Substitutions in a minibinder against a VapB antitoxin

The target, a type II toxin-antitoxin system VapB family antitoxin from Actinomycetes: MSKTLIDIDDDLLAEAAIALGTGTKKDTVTHALQQAVDEARAKRRAALRELQKMAADGVFDFDKLEELDK

The starting design, a 90-residue minibinder: SDAELIKEVIKVLITEDKELFKRKFSIPTVKIAISLMKDIVETSEELIKHLKKEGSEQAKKNIKFLKRLINALKIAIKKLEELLAEMEAQ

A model of the two together, with the target as the first chain:
Amino acid sequence: MSKTLIDIDDDLLAEAAIALGTGTKKDTVTHALQQAVDEARAKRRAALRELQKMAADGVFDFDKLEELDK
Amino acid sequence: SDAELIKEVIKVLITEDKELFKRKFSIPTVKIAISLMKDIVETSEELIKHLKKEGSEQAKKNIKFLKRLINALKIAIKKLEELLAEMEAQ
């Protein structure tokens, strides 16, 4: 764990703390960062599941895509 | 959806018709597609690491699929980056 010095809008940070139910600036920032990371990971996993379904349904042509590497 | 964008981009890419591709997709859209494909490659690589610890026959089948998907997407990313460079040069 490392320390980082950042400038943050105090009003925005206060609103985030209320929305997240956190009691410190550190907890607020940590929770917000974790939430952003979790949302991005969930979105990528959902896209992967959709691609897997498309491949199973024969919609996704791996052979032709692989041929682009001539 | 993100997967639908990737599917649509790949469908045109495999035709190898550069003028059709440039007509259908904007530079910002191509940048989004490249970013999404890179994210999926990274997610797939992380999932393979997790599945290797599991060791089941279903996990082995999933790893085989993910490795093929990663290889195919890396090829698409390379071609898209070449196309993007051409589009930005025009």

The site runs from target R44 to D69: a helical stretch, a loop from G58 to D61, then another helical stretch. All structures and binding effects described here are computed predictions, not measurements.

Each mutant is made from and compared with the current lead, initially the starting design. Its substitutions carry forward only if it takes over that role. Residues belong to the binder unless marked as the target's.

1. Problem: In helix 4, F65 rests against target Q52, A55 and F62, and L69 against target F62. Would F65I with L69F likely compromise the binder's hold? Solution: Yes, likely compromising it severely. No reliable bound arrangement emerges, so the new contacts are unknown. Moving the aromatic ring one helical turn keeps the patch hydrophobic but may spoil its shape.

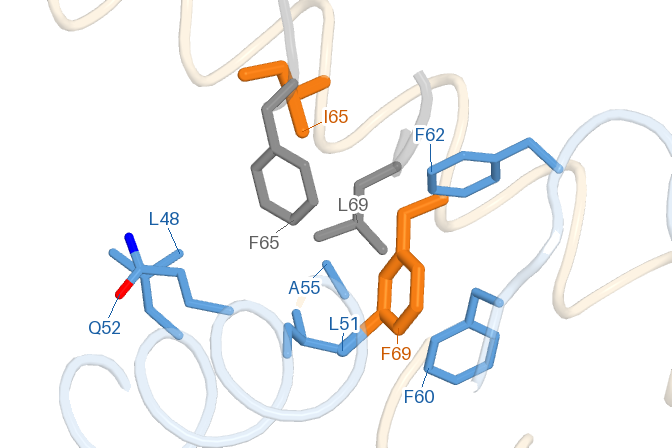
L69F and F65I near target L48, L51, Q52, A55, F60 and F62, with old side chains gray, new ones orange and target residues blue. Dashes in these pictures mark polar contacts in a single prediction; the text counts only contacts that most of the models share.

2. Problem: K7 in helix 1 touches target M54 and V59, and L66 in helix 4 touches target L48. Is K7M with L66W likely to strengthen binding? Solution: No, it probably weakens it. M7 adds target L51 and F60, and W66 adds target Q52, but I40 loses target A47 and E4 approaches the like-charged target E50. The bulky tryptophan may disturb the fit, though its effect is not isolated.

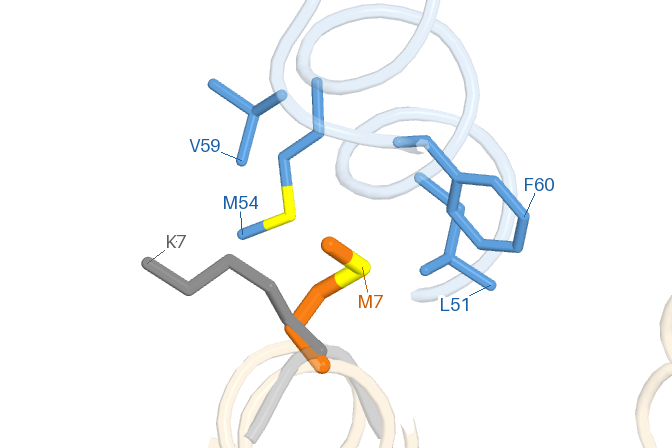
K7M beside target L51, M54, V59 and F60.

3. Problem: Neither K31 in helix 3 nor Q58 in helix 4 steadily touches the target. Would K31R with Q58E make the binder better? Solution: Probably, yes, by a wide margin, and this mutant becomes the current lead. The new residues make no steady contact either, yet the pose shifts: A3 moves from target E50 and L51 to M54, and I6 from target L51 to V59 and F60. The effect seems indirect, and the contacts do not reveal which substitution causes it.

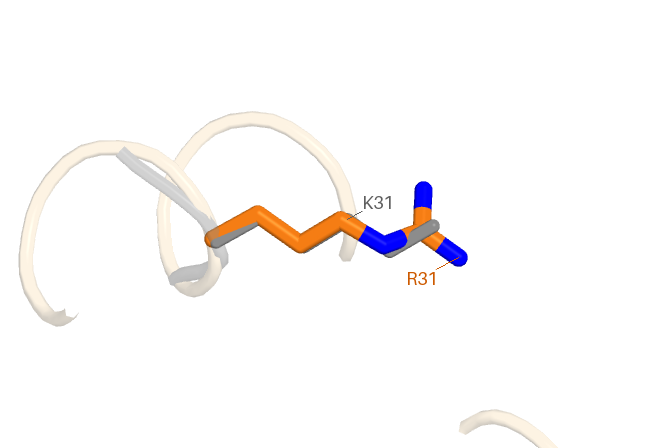
K31R, with the old binder overlaid on the new pose and no target residue close enough to draw.

4. Problem: E16, in a loop, leans on target L68, while P28 in helix 3 has no steady target partner. Is E16K with P28E expected to increase affinity? Solution: No; little change is expected, and neither is kept. K16 still touches target L68, and E28 stays out of the interface. The contact at position 16 probably uses the side chain's hydrocarbon stem, which either charge can supply.

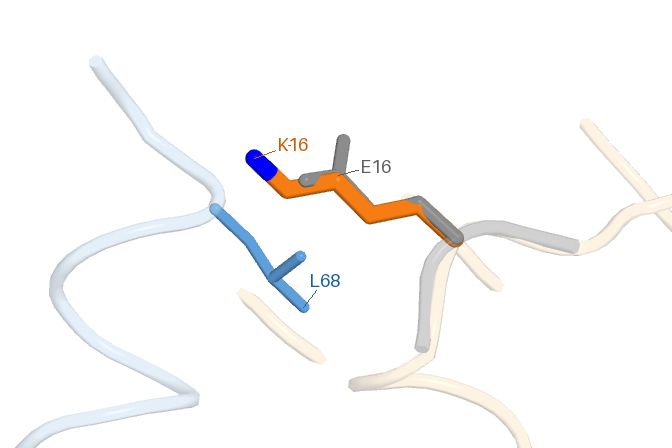
E16K beside target L68.

5. Problem: A3, early in helix 1, touches target M54, and E16 touches target L68. Is A3P with E16K a good idea or a bad idea for binding? Solution: A good idea: predicted affinity rises, and this mutant becomes the current lead. Both positions keep their partners and some packing elsewhere disappears, so contacts do not explain the gain. Since E16K did little in mutant 4, A3P is the likelier contributor, perhaps because proline stiffens the start of the helix.

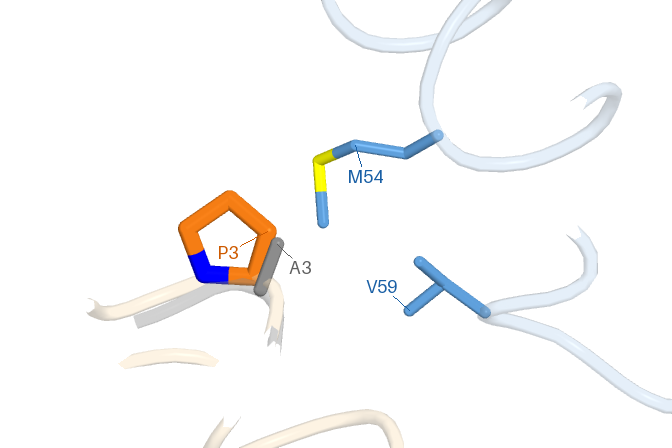
A3P near target M54 and V59.

6. Problem: L13 in helix 1 meets target L68, and F65 now lies against target L51, Q52, A55 and F62. Would L13S with F65H likely compromise the binder's hold? Solution: Yes, a severe loss is predicted. S13 only grazes target L68, which K79 also loses, and H65 has no steady target contact. Both substitutions put smaller, polar side chains against largely nonpolar surfaces, which probably costs hydrophobic burial.

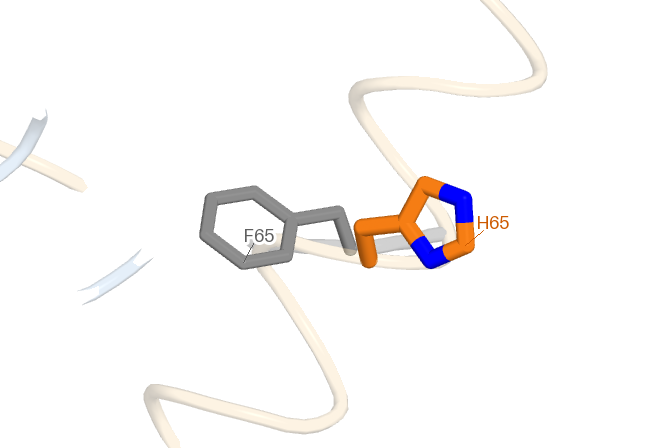
F65H, with the old binder overlaid on the new pose and no target residue near enough to show.

7. Problem: In helix 4, R68 lies against target F62 and forms salt bridges with target D63 and E66, while A76 just brushes target L65. Is R68H with A76E likely to strengthen binding? Solution: No, it probably weakens it greatly. H68 keeps target F62 but loses the salt bridges. E76 reaches target L65 but sits near the like-charged target D69, and L13 and K79 lose target L68. Removing positive charge while adding negative charge seems ill suited to this acidic helix.

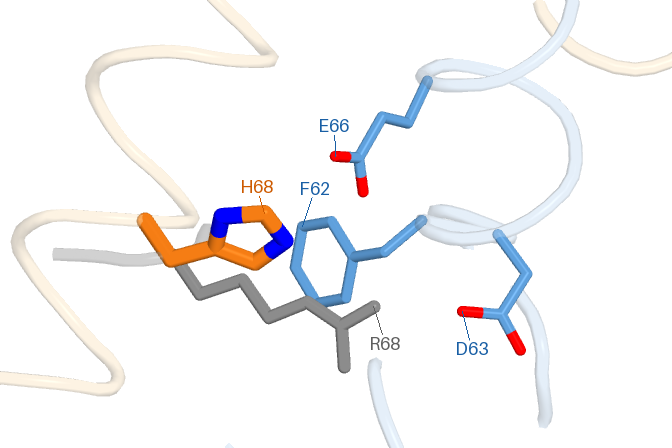
R68H near target F62, D63 and E66.

8. Problem: L13 contacts target L68, and N62 in helix 4 touches target L48 and hydrogen-bonds to target Q52. Would L13F with N62V make the binder better? Solution: Probably not; it looks worse. F13 keeps target L68 and V62 keeps target L48, but valine cannot make the hydrogen bond. I10, K16 and L47 also lose some packing. Either the missing bond or the larger ring could be responsible.

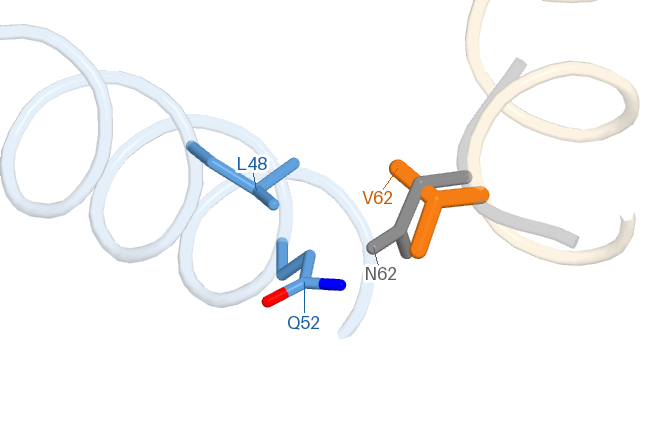
N62V beside target L48 and Q52.

9. Problem: K7 now hydrogen-bonds to the backbone of target D57 and touches target G58 and V59, while K16 leans on target L68. Is K7R with K16E expected to increase affinity? Solution: No; essentially no change is expected, and the current lead stays. R7 retains the hydrogen bond and target V59, and E16 retains target L68. Arginine apparently stands in for lysine, and charge at position 16 again seems unimportant.

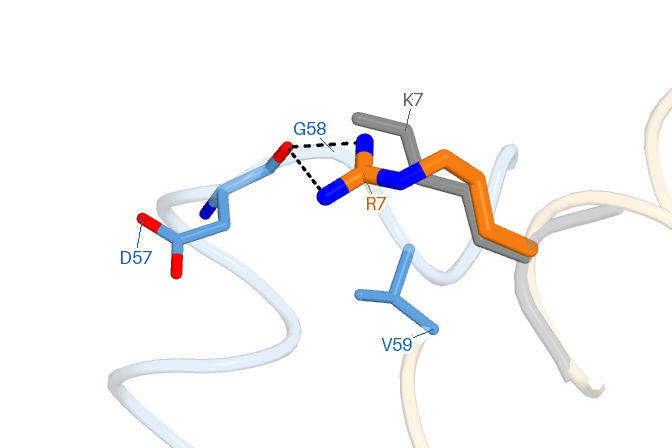
K7R near target D57, G58 and V59.

10. Problem: K7 binds the backbone of target D57, and I14 in helix 1 nestles against target D61, K64 and L65. Is K7Q with I14V a good idea or a bad idea? Solution: Neither, really. Predicted binding holds steady, and neither is kept. Q7 hydrogen-bonds to the backbone of target G58 instead, and V14 keeps target K64 and L65. A neutral donor and a slightly smaller hydrophobic group appear sufficient.

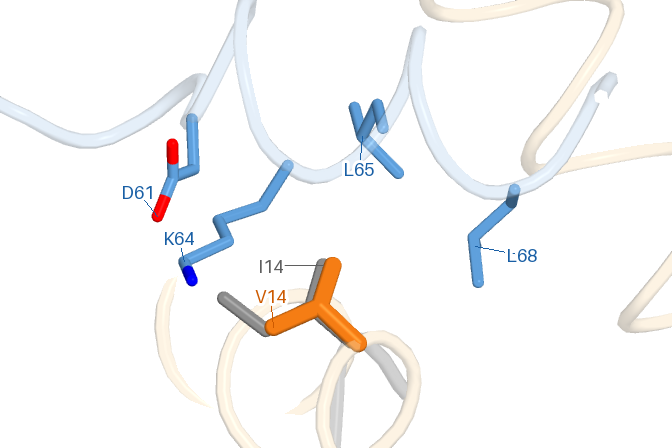
I14V near target D61, K64, L65 and L68.

11. Problem: N62 touches target L48 and hydrogen-bonds to target Q52, and A72 in helix 4 sits against target F62 and L65. Would N62R with A72W likely compromise the binder's hold? Solution: Yes, likely by a great deal. R62 has no steady target partner. W72 keeps the alanine's partners, but I10 loses target F60 and L65, and I40 loses target F60. Tryptophan may wedge the surfaces apart, although the lost contacts at position 62 could matter too.

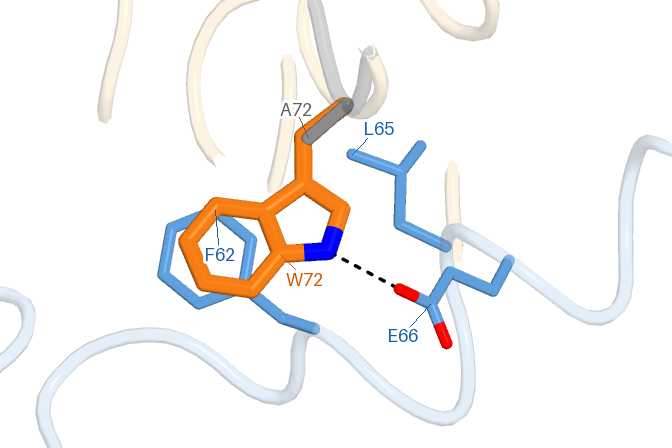
A72W near target F62, L65 and E66, with the old binder overlaid on the new pose.

12. Problem: I14 touches target D61, K64 and L65, while H50 in helix 3 lies against target R44 and hydrogen-bonds to it. Is I14D with H50D likely to strengthen binding? Solution: No, it probably weakens it. D50 forms a salt bridge with target R44, but D14 loses target L65 and sits near the like-charged target D61. Repulsion and lost hydrophobic packing plausibly contribute, and the salt bridge is not necessarily a gain.

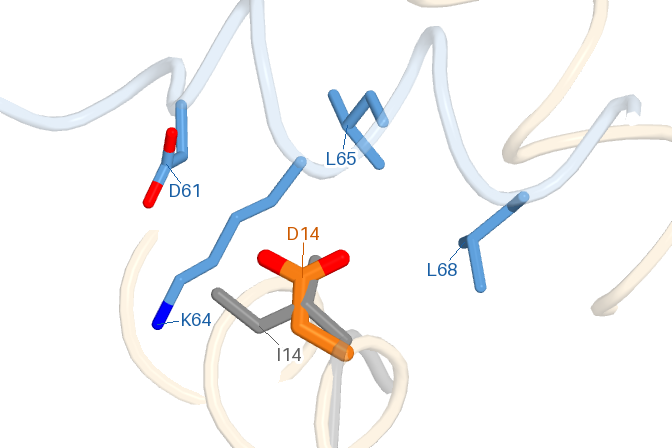
I14D near target D61, K64, L65 and L68.

13. Problem: I10 in helix 1 contacts target F60 and L65, and A72 contacts target F62 and L65. Would I10V with A72L make the binder better? Solution: Probably not; the prediction is worse. V10 no longer reaches target F60, though I6 picks it up, and L72 adds target E66. Crowding at position 72 would fit mutant 11, but this pair alone cannot exclude the shorter valine as the cause.

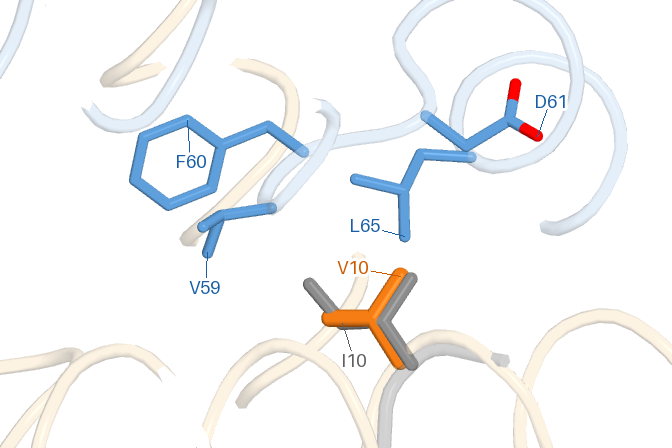
I10V near target V59, F60, D61 and L65.

14. Problem: H50 hydrogen-bonds to target R44, and R68 touches target F62 and pairs with target D63 and E66. Is H50D with R68K expected to increase affinity? Solution: No; a decrease is expected. D50 again forms its salt bridge, while K68 keeps target F62 and E66 but loses D63. Arginine's broad charged tip may span the acidic pair better. However, both mutants containing H50D fare worse, so it may share the blame.

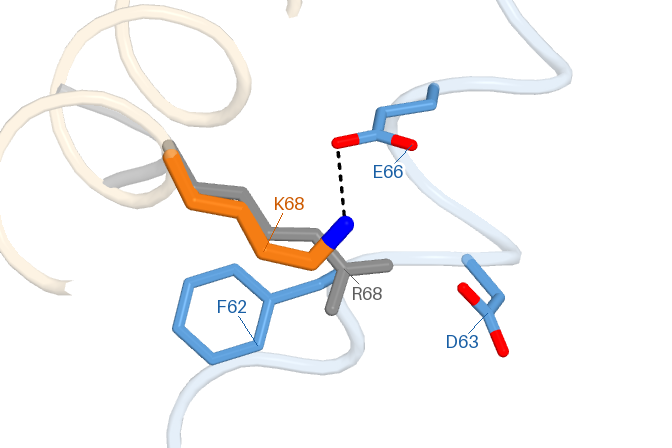
R68K near target F62, D63 and E66.

15. Problem: I6 in helix 1 touches target V59, and L47 in helix 3 fits against target R44, A47 and L48. Is I6W with L47Y a good idea or a bad idea? Solution: A bad idea; predicted binding drops sharply. W6 contacts target M54 and F60 instead, and Y47 loses target A47. P3 loses target M54, and K7 loses its hydrogen bond. The large rings probably displace their neighbors.

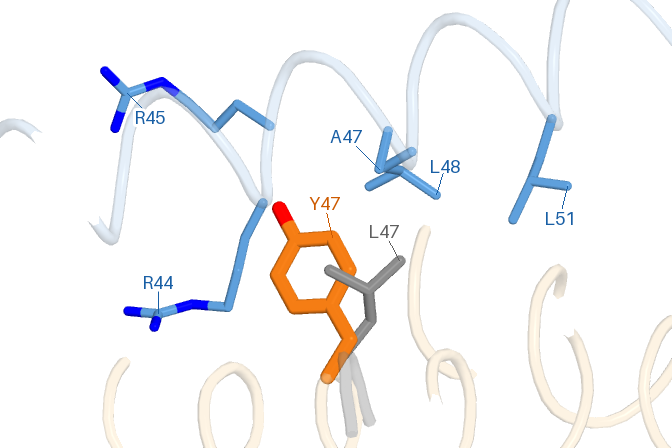
L47Y near target R44, R45, A47, L48 and L51.

16. Problem: I10 meets target F60 and L65, and K16 meets target L68. Would I10V with K16R likely compromise the binder's hold? Solution: Unlikely; the hold probably stays the same, and the current lead remains. I6 again picks up target F60 as V10 loses it. R16 keeps target L68 and adds a hydrogen bond to the backbone of target E67. Unless that bond masks a loss, valine is tolerated, pointing to A72L as the trouble in mutant 13.

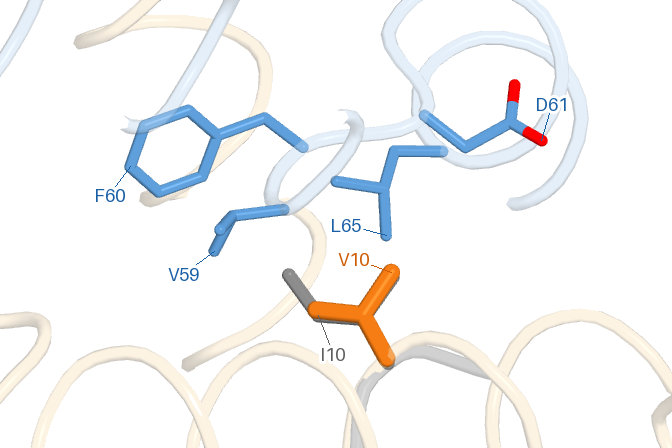
I10V beside target V59, F60, D61 and L65.

17. Problem: L47 rests on target R44, A47 and L48, and F65 on target L51, Q52, A55 and F62. Is L47F with F65L likely to strengthen binding? Solution: No, it probably weakens it drastically. The complex cannot be modelled with confidence, leaving no new contacts to interpret. Mutants 1, 6 and 15 also suffer when either position changes, suggesting that both need a particular shape, though neither is changed alone.

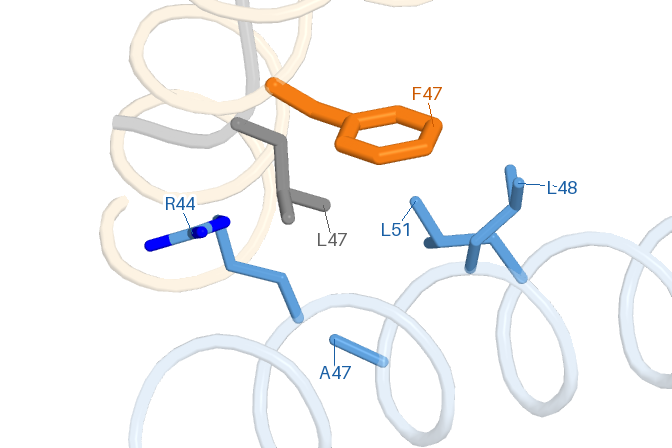
L47F near target R44, A47, L48 and L51.

18. Problem: K7 hydrogen-bonds to the backbone of target D57 and touches target G58 and V59, while D39 in helix 3 now has no steady target contact. Would K7Q with D39S make the binder better? Solution: Probably not; it looks unchanged, and neither is kept. Q7 again bonds to the backbone of target G58 and retains target V59, while S39 remains unengaged. Position 7 seems not to need a charge.

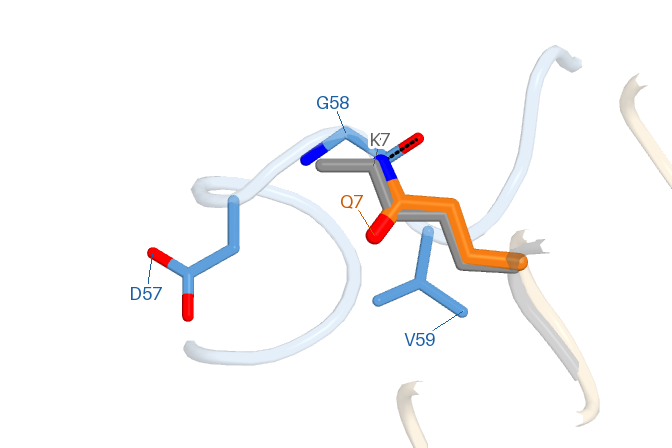
K7Q near target D57, G58 and V59.

The best design overall is mutant 5, carrying A3P, E16K, K31R and Q58E. It is predicted to bind far better than the starting design, with a confidently modelled interface.

Its sequence: SDPELIKEVIKVLITKDKELFKRKFSIPTVRIAISLMKDIVETSEELIKHLKKEGSEEAKKNIKFLKRLINALKIAIKKLEELLAEMEAQ

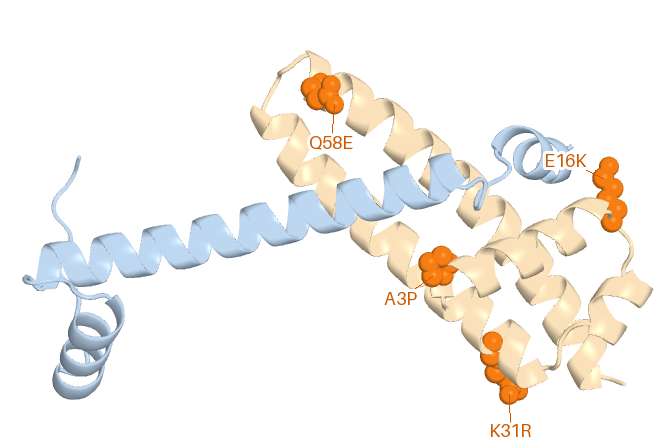
The whole final complex, with the target pale blue, the binder pale orange and side chains that differ from the start as orange spheres.

What does this target want from a binder? The predictions favor a closely fitted hydrophobic face over target L48, L51, F60, F62, L65 and L68. At its center they favor phenylalanine at binder position 65, leucine at 47, 66 and 69, and a small alanine at 72, supported by I40 and L73. Helix 1 contributes aliphatic side chains at 6, 10, 13 and 14, with valine apparently acceptable at 10 or 14.

Around that face, the predictions favor arginine at 68 for target D63 and E66, asparagine at 62 for target Q52, and histidine at 50 for target R44. Position 7 accepts lysine, arginine or glutamine as a donor to the target backbone, and position 16 accepts either charge. P3 and the R31/E58 pair are worth retaining, although contacts do not explain their apparent benefit.

The predictions disfavor extra bulk in the packed face, polar replacements at 13 or 65, and acidic side chains near target D61 or D69. Because every mutant changes two positions, these individual preferences remain inferences.